# Shaping a nanobody against a DUF3461 family protein

The target is a bacterial DUF3461 family protein: MSDFPTLEELGVTSTEEVVRYSLSREAHLDVLKIHYKRRSGSLLAKSKKFHFRRGLNHSGEAKGEVNCTVQHVSPQLLLAIEELRSLMAERPIRKRAEIKKAIYEKLDNLDVVIDSKLQHLRQQLDDLD

The starting nanobody, numbered sequentially along its chain: QVQLQESGGGLVQAGSSLRLACAATGSISGLSIMGWYRQAPGKQRGMVAIISSRGSTLYADSVKGRFTISRDNAKNTVYLQMNSLKPEDTATYYCHAFIIYRDRPYLDSNNYWGQGTQVTVSS

Predicted starting complex, target first:
Amino acid sequence: MSDFPTLEELGVTSTEEVVRYSLSREAHLDVLKIHYKRRSGSLLAKSKKFHFRRGLNHSGEAKGEVNCTVQHVSPQLLLAIEELRSLMAERPIRKRAEIKKAIYEKLDNLDVVIDSKLQHLRQQLDDLD
Amino acid sequence: QVQLQESGGGLVQAGSSLRLACAATGSISGLSIMGWYRQAPGKQRGMVAIISSRGSTLYADSVKGRFTISRDNAKNTVYLQMNSLKPEDTATYYCHAFIIYRDRPYLDSNNYWGQGTQVTVSS
Repeated sequence: MSDFPTLEELGVTSTEEVVRYSLSREAHLDVLKIHYKRRSGSLLAKSKKFHFRRGLNHSGEAKGEVNCTVQHVSPQLLLAIEELRSLMAERPIRKRAEIKKAIYEKLDNLDVVIDSKLQHLRQQLDDLD
Repeated sequence: QVQLQESGGGLVQAGSSLRLACAATGSISGLSIMGWYRQAPGKQRGMVAIISSRGSTLYADSVKGRFTISRDNAKNTVYLQMNSLKPEDTATYYCHAFIIYRDRPYLDSNNYWGQGTQVTVSS
């Protein structure tokens, strides 16, 4: 089972490439626009639009007498948005952890270089009378 | 072509639990999203919980942690377990099904609704 099954159904299979998303309304449609990373060396920004019609509600009360023109947001769009929110929330945490790890590795390397230089300088002092 | 039948509503005291069931009959092919919406008098119908045939779920903030949606794909039945009920949960609860078609956008004809079941929570 995929972590993002609704996005997969829409054709959004490379979720690691997604940078951000936006919602808008065009006439009678809800529009989801997904922006992808620009690959190194690419001159083109990449995005895709997905269009969703709103459904009509029909009450279970008396037929033909109920206001059944109340529209609701597409369930598929609602699920896609929730998956995108989860995807975006997880990414900063993972990216922070990766950046932290890289910084600690650089600090460890710097510590080794500093210690080596200090040892070398101390040895130079010891070699003088 | 798809018919939905709800059951399990009623009158209960605050803090009680109820379990709603919605059985779908007819042809459900491919992917589908089923769920529950509710409408209190004078208010617009709002989403309570939805679940896809692949198991993705979404809950309204007001019911998170108290309500659980589940689905039996073999029976085409969706369940809403409602725990720690509050008077604010009083509403008509409607079952909803949406059929997902890979080759076309969301259409009005893809939506199916039940007649609703009343849930009343007294203090």

Every structure here is computed, and every effect on binding is a judgement drawn from a predicted interface rather than a measurement.

## Around the three binding loops

The first mutant carries T57Y in the binder's CDR2, where threonine only grazes target L79. Predicted affinity decreases. The mutant has no dependable placement on the target, so its contacts are unknown, but a bulky aromatic ring may be hard to fit here.

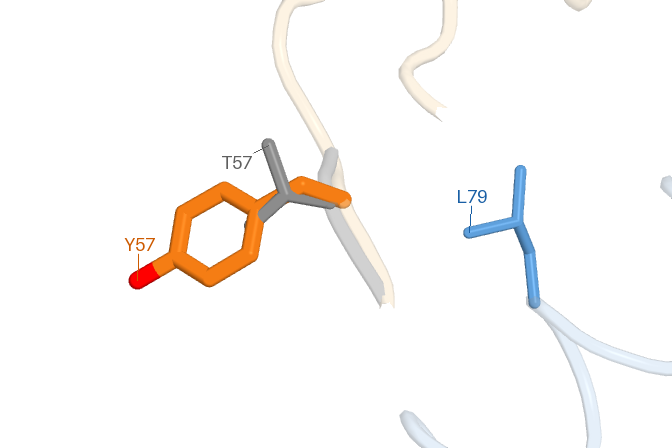
T57Y laid onto the earlier pose beside target L79, with the old side chain gray, the new one orange and the target residue blue. Only one of the repeated predictions is pictured each time, with dashes for its possible hydrogen bonds; the description keeps to bonds found in a majority of the models.

In CDR3, Y106S replaces a tyrosine that rests against target R53 and S74. Computed binding goes down, and the nanobody's position becomes uncertain. Serine keeps a hydroxyl but is probably too short to cover the surface that the ring reaches.

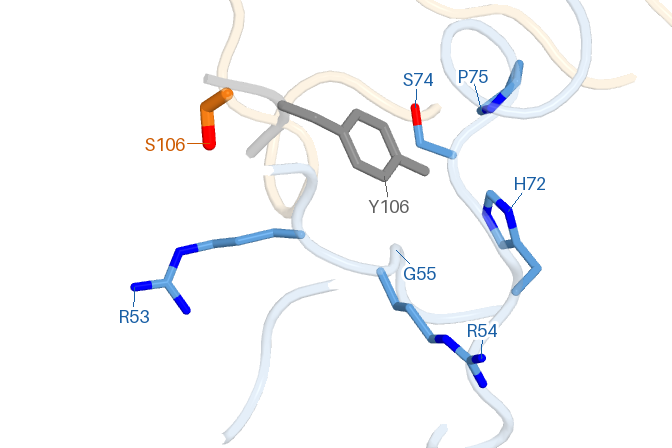
Y106S on the earlier pose, among target residues including R53, H72, S74 and P75.

L31P changes a CDR1 leucine that lies against target E9. The modelled interface deteriorates, leaving no reliable pose. Proline restricts the backbone and lacks an amide hydrogen, either of which could disturb this loop.

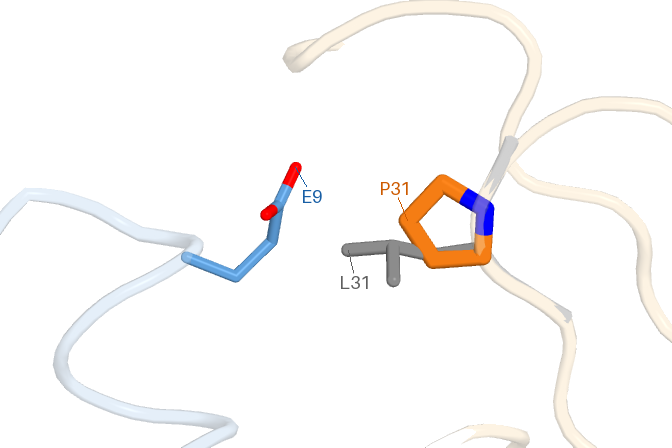
L31P on the earlier pose, next to target E9.

The next mutant combines R54N, S56N and R102S. Binder R54 touches target P5, both arginines form salt bridges with target E9, and binder S56 hydrogen-bonds to target E83. Predicted affinity decreases, and no clear binding arrangement emerges. Removing positive charge opposite an acidic helix is a plausible cause, though the replacements cannot be judged separately.

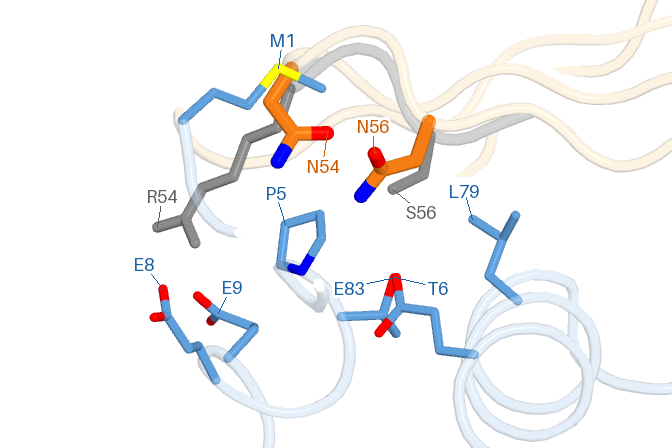
R54N and S56N on the earlier pose, with target residues including P5, E8, E9, L79 and E83.

Still on the starting sequence, I100P replaces a CDR3 isoleucine that just brushes target E9 and Q76. Computed binding goes up sharply, making this the best design so far, and P100 is carried forward.

The proline itself hardly reaches target Q76. Elsewhere, binder S56 gains packing with target L79, and binder F98 with target Q76. Binder L31 loses its packing with target E9, binder R102 its salt bridge to that glutamate, and binder D108 its packing with target L56. This trade does not obviously explain so large a gain. Proline may instead hold CDR3 in a shape that suits the target.

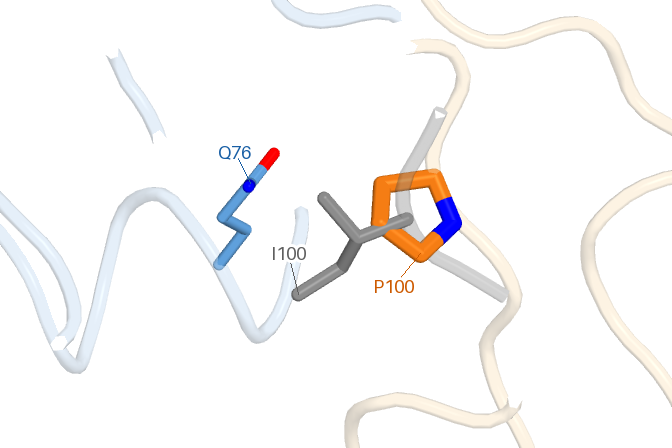
I100P near target Q76, with the old binder laid onto the new pose.

## The helical face and its surroundings

I33L alters a CDR1 isoleucine nestled against P75, Q76 and L79 on a target helix. Predicted affinity decreases steeply, and the complex has no trustworthy pose. Leucine has the same size and similar hydrophobicity, which suggests that the position of the side chain's branch matters here.

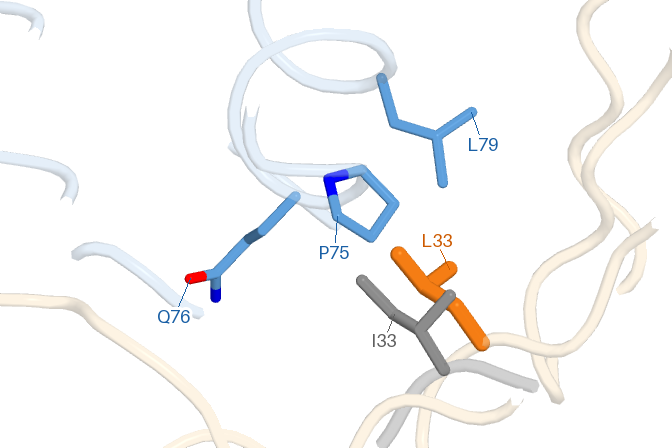
I33L with target P75, Q76 and L79.

D108A removes a negative charge from CDR3, where the aspartate makes only glancing contact with target R53. Computed binding is essentially unchanged. Alanine merely skims target E61, so this position seems to contribute little at this stage. The design keeps D108.

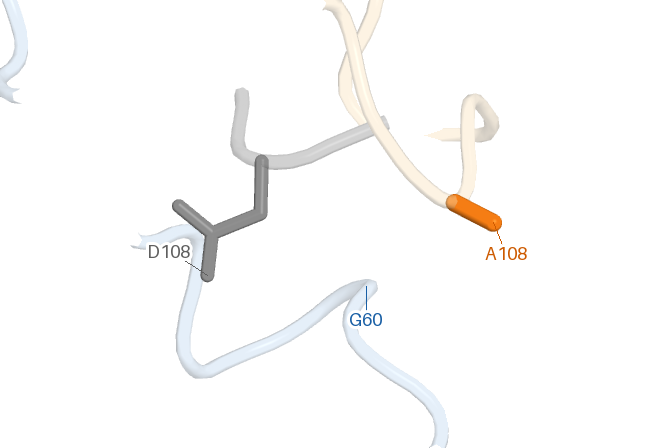
D108A near target G60, with the old binder laid onto the new pose.

In CDR2, R54L replaces an arginine that leans on target P5 and now forms a salt bridge with target E8. The modelled interface deteriorates. Leucine preserves the contact with P5, and binder P100 settles against target Q76, but the salt bridge is gone. Packing alone apparently cannot make up for the charge.

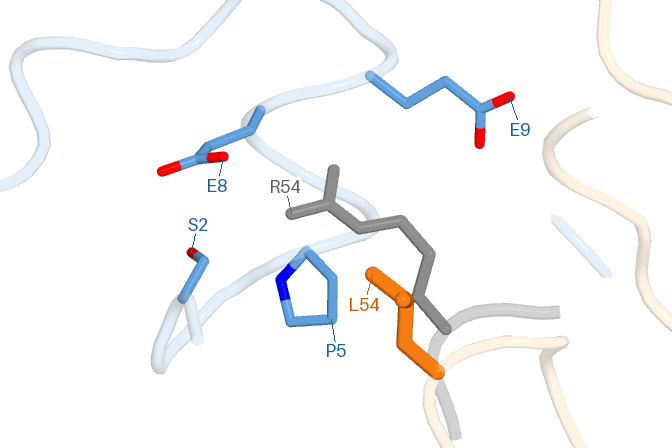
R54L with target S2, P5, E8 and E9.

P100T exchanges the binder's new proline, in faint contact with target Q76, for threonine. There is a large decrease in predicted affinity, and the nanobody cannot be placed with confidence. With so little direct contact at stake, the likelier explanation is that threonine, like isoleucine, lacks proline's backbone constraint.

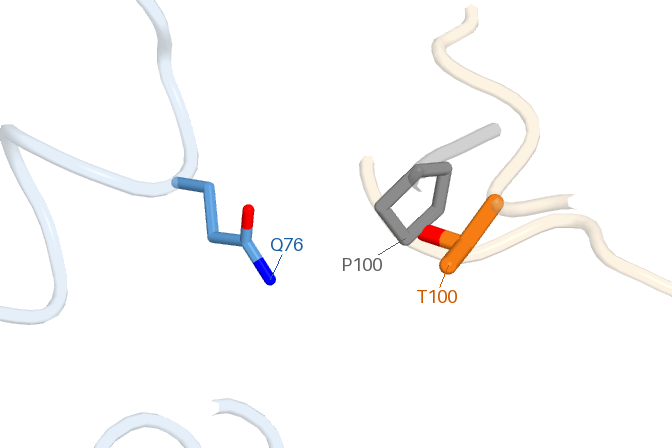
P100T on the earlier pose, beside target Q76.

F98L replaces a CDR3 phenylalanine lying across target P75 and Q76. Computed binding goes down. Leucine still meets P75 but no longer presses against Q76, and binder S56 loses its packing with target L79. The smaller side chain may leave a looser fit when nothing else in the loop changes.

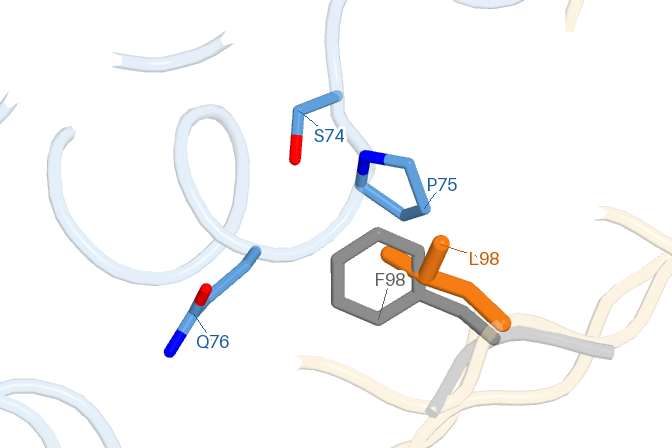
F98L with target S74, P75 and Q76.

## CDR3 and the target's strands

One mutant brings together T57L, F98V and L107V. Beforehand, binder T57 grazes target L79, binder F98 covers target P75 and Q76, and binder L107 scarcely reaches target R53. Predicted affinity increases, and all three replacements join P100 in the best design so far.

Binder L57 only brushes target L79 and E82, while V98 keeps just the contact with target P75. Binder V107, however, now sits against target L10, F50 and F52, and its backbone hydrogen-bonds to that of target H51. Binder D103 also gains a salt bridge with target R53, and binder Y106 meets target L29. This seating of CDR3 along the strands probably outweighs the reduced contact at position 98, although no single replacement can take the credit.

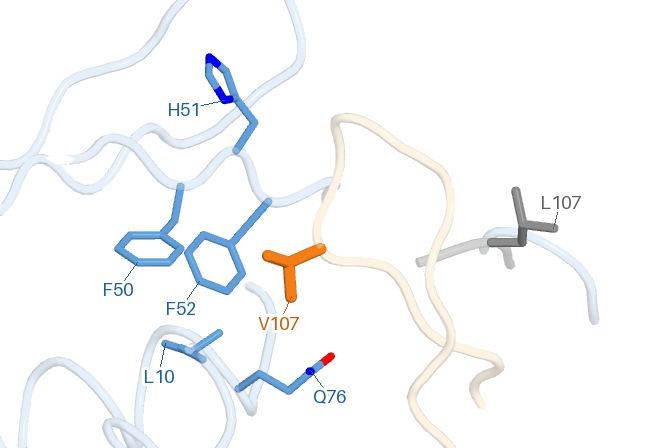
L107V with target L10, F50, H51, F52 and Q76, the old binder laid onto the new pose.

V107F puts an aromatic ring in place of that valine, which contacts target L10, F50 and F52 and the backbone of H51. The modelled interface improves, so F107 is kept. Phenylalanine retains those partners and adds a backbone hydrogen bond to target R53. Its larger surface likely fills the hydrophobic patch better, and it is a natural partner for the target's own phenylalanines.

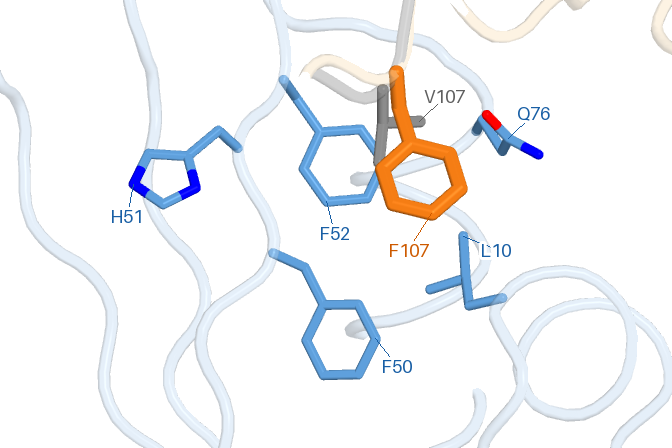
V107F with target L10, F50, H51, F52 and Q76.

I50M, V98T and F107V come together. Binder I50 touches target P75, L78 and L79, binder V98 touches P75, and binder F107 occupies the patch of target L10, F50 and F52. Computed binding goes down.

The new M50 and T98 keep their predecessors' partners, while V107 loses target F50. Its backbone still bonds to target H51 and R53, so that pairing does not require phenylalanine. Poorer filling of the patch would fit the previous result, but the flexible methionine or polar threonine could also contribute.

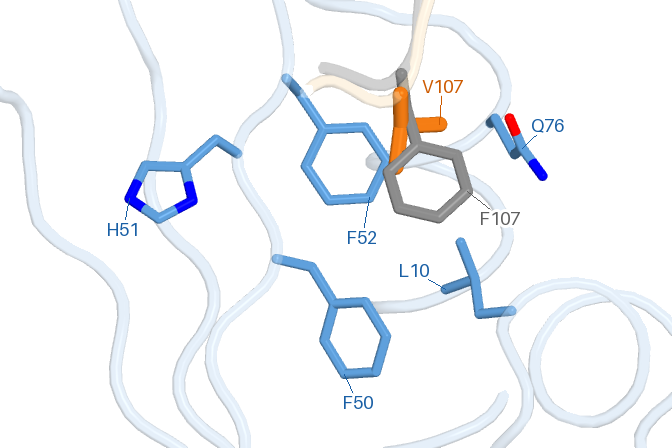
F107V with target L10, F50, H51, F52 and Q76.

## Charges and packing in CDR2 and CDR3

R54L is now made in the design carrying F107, where the arginine touches target P5 and forms salt bridges with target E8 and E9. Predicted affinity decreases greatly, and no convincing pose remains. The penalty is larger than before, perhaps because the arginine here engages E9 as well as E8.

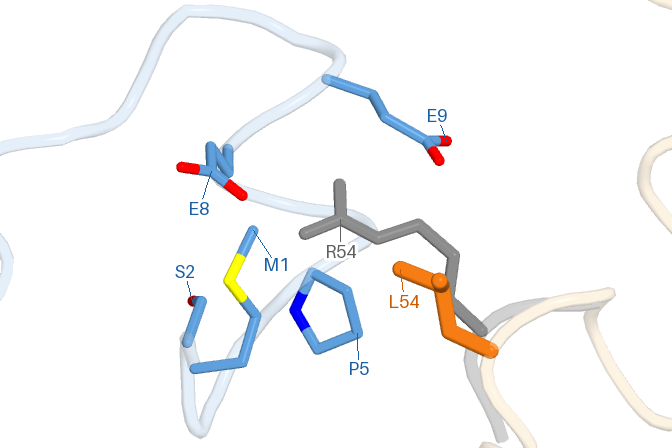
R54L on the earlier pose, with target M1, S2, P5, E8 and E9.

L58Q replaces a CDR2 leucine that rests on target L78 and E82. The modelled interface deteriorates severely, leaving the binding geometry unresolved. Glutamine's polar amide is probably a poor match for the target's leucine and the hydrocarbon stem of its glutamate.

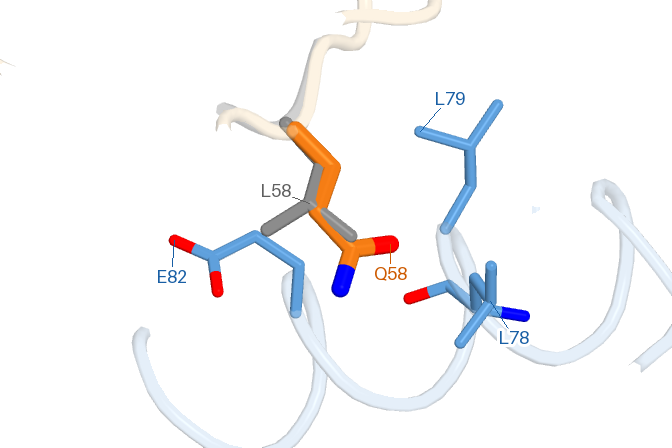
L58Q on the earlier pose, with target L78, L79 and E82.

P100I, D103S and Y112H all fall in CDR3. Binder P100 lightly touches target Q76, D103 forms a salt bridge with target R53, and Y112 has no consistent partner on the target. Computed binding goes down a long way, with no reliable pose to inspect. Losing the proline fits the earlier results at position 100, and losing the charge at 103 may add to the cost, but this mutant isolates none of its replacements.

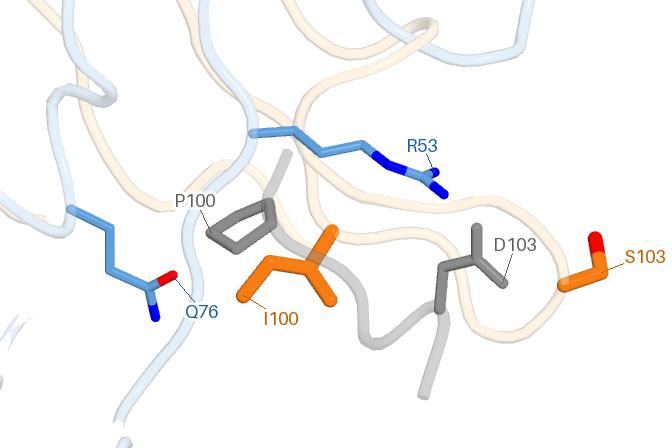
D103S and P100I on the earlier pose, with target R53 and Q76.

## The whole interface

The best design overall carries T57L, F98V, I100P and L107F, and its predicted affinity is far higher than the starting nanobody's. Its interface is modelled with confidence.

Its sequence is: QVQLQESGGGLVQAGSSLRLACAATGSISGLSIMGWYRQAPGKQRGMVAIISSRGSLLYADSVKGRFTISRDNAKNTVYLQMNSLKPEDTATYYCHAVIPYRDRPYFDSNNYWGQGTQVTVSS

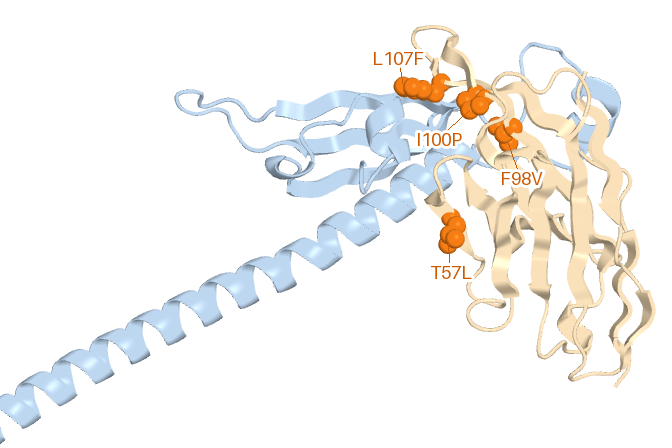
The final complex, with the target pale blue, the binder pale orange and side chains that differ from the start shown as orange spheres.

Against the target helix bearing P75, L78 and L79, the predictions favor closely fitting hydrophobic side chains: binder I33, I50 and L58, supported by H96 and V98. Binder S56 adds a hydrogen bond to target E83. Opposite target E8 and E9, they favor a positively charged arginine at binder position 54.

In CDR3, they favor proline at 100, apparently for loop shape, and tyrosine at 106 against target L29, H51 and R53. Position 107 does best with phenylalanine, whose ring meets target L10, F50 and F52 while its backbone pairs with the strand. In the final model, binder D103 and D108 form salt bridges with target R53 and binder N111 hydrogen-bonds to target H72, though the separate value of these contacts is not established.

The predictions argue against removing the charge at binder position 54, making 58 polar, shrinking 106, or introducing proline at 31 or tyrosine at 57. A smaller residue at 98 appears in a better design only alongside other replacements. They also strongly disfavor giving up P100 or changing the shape of I33, even to a residue as similar as leucine.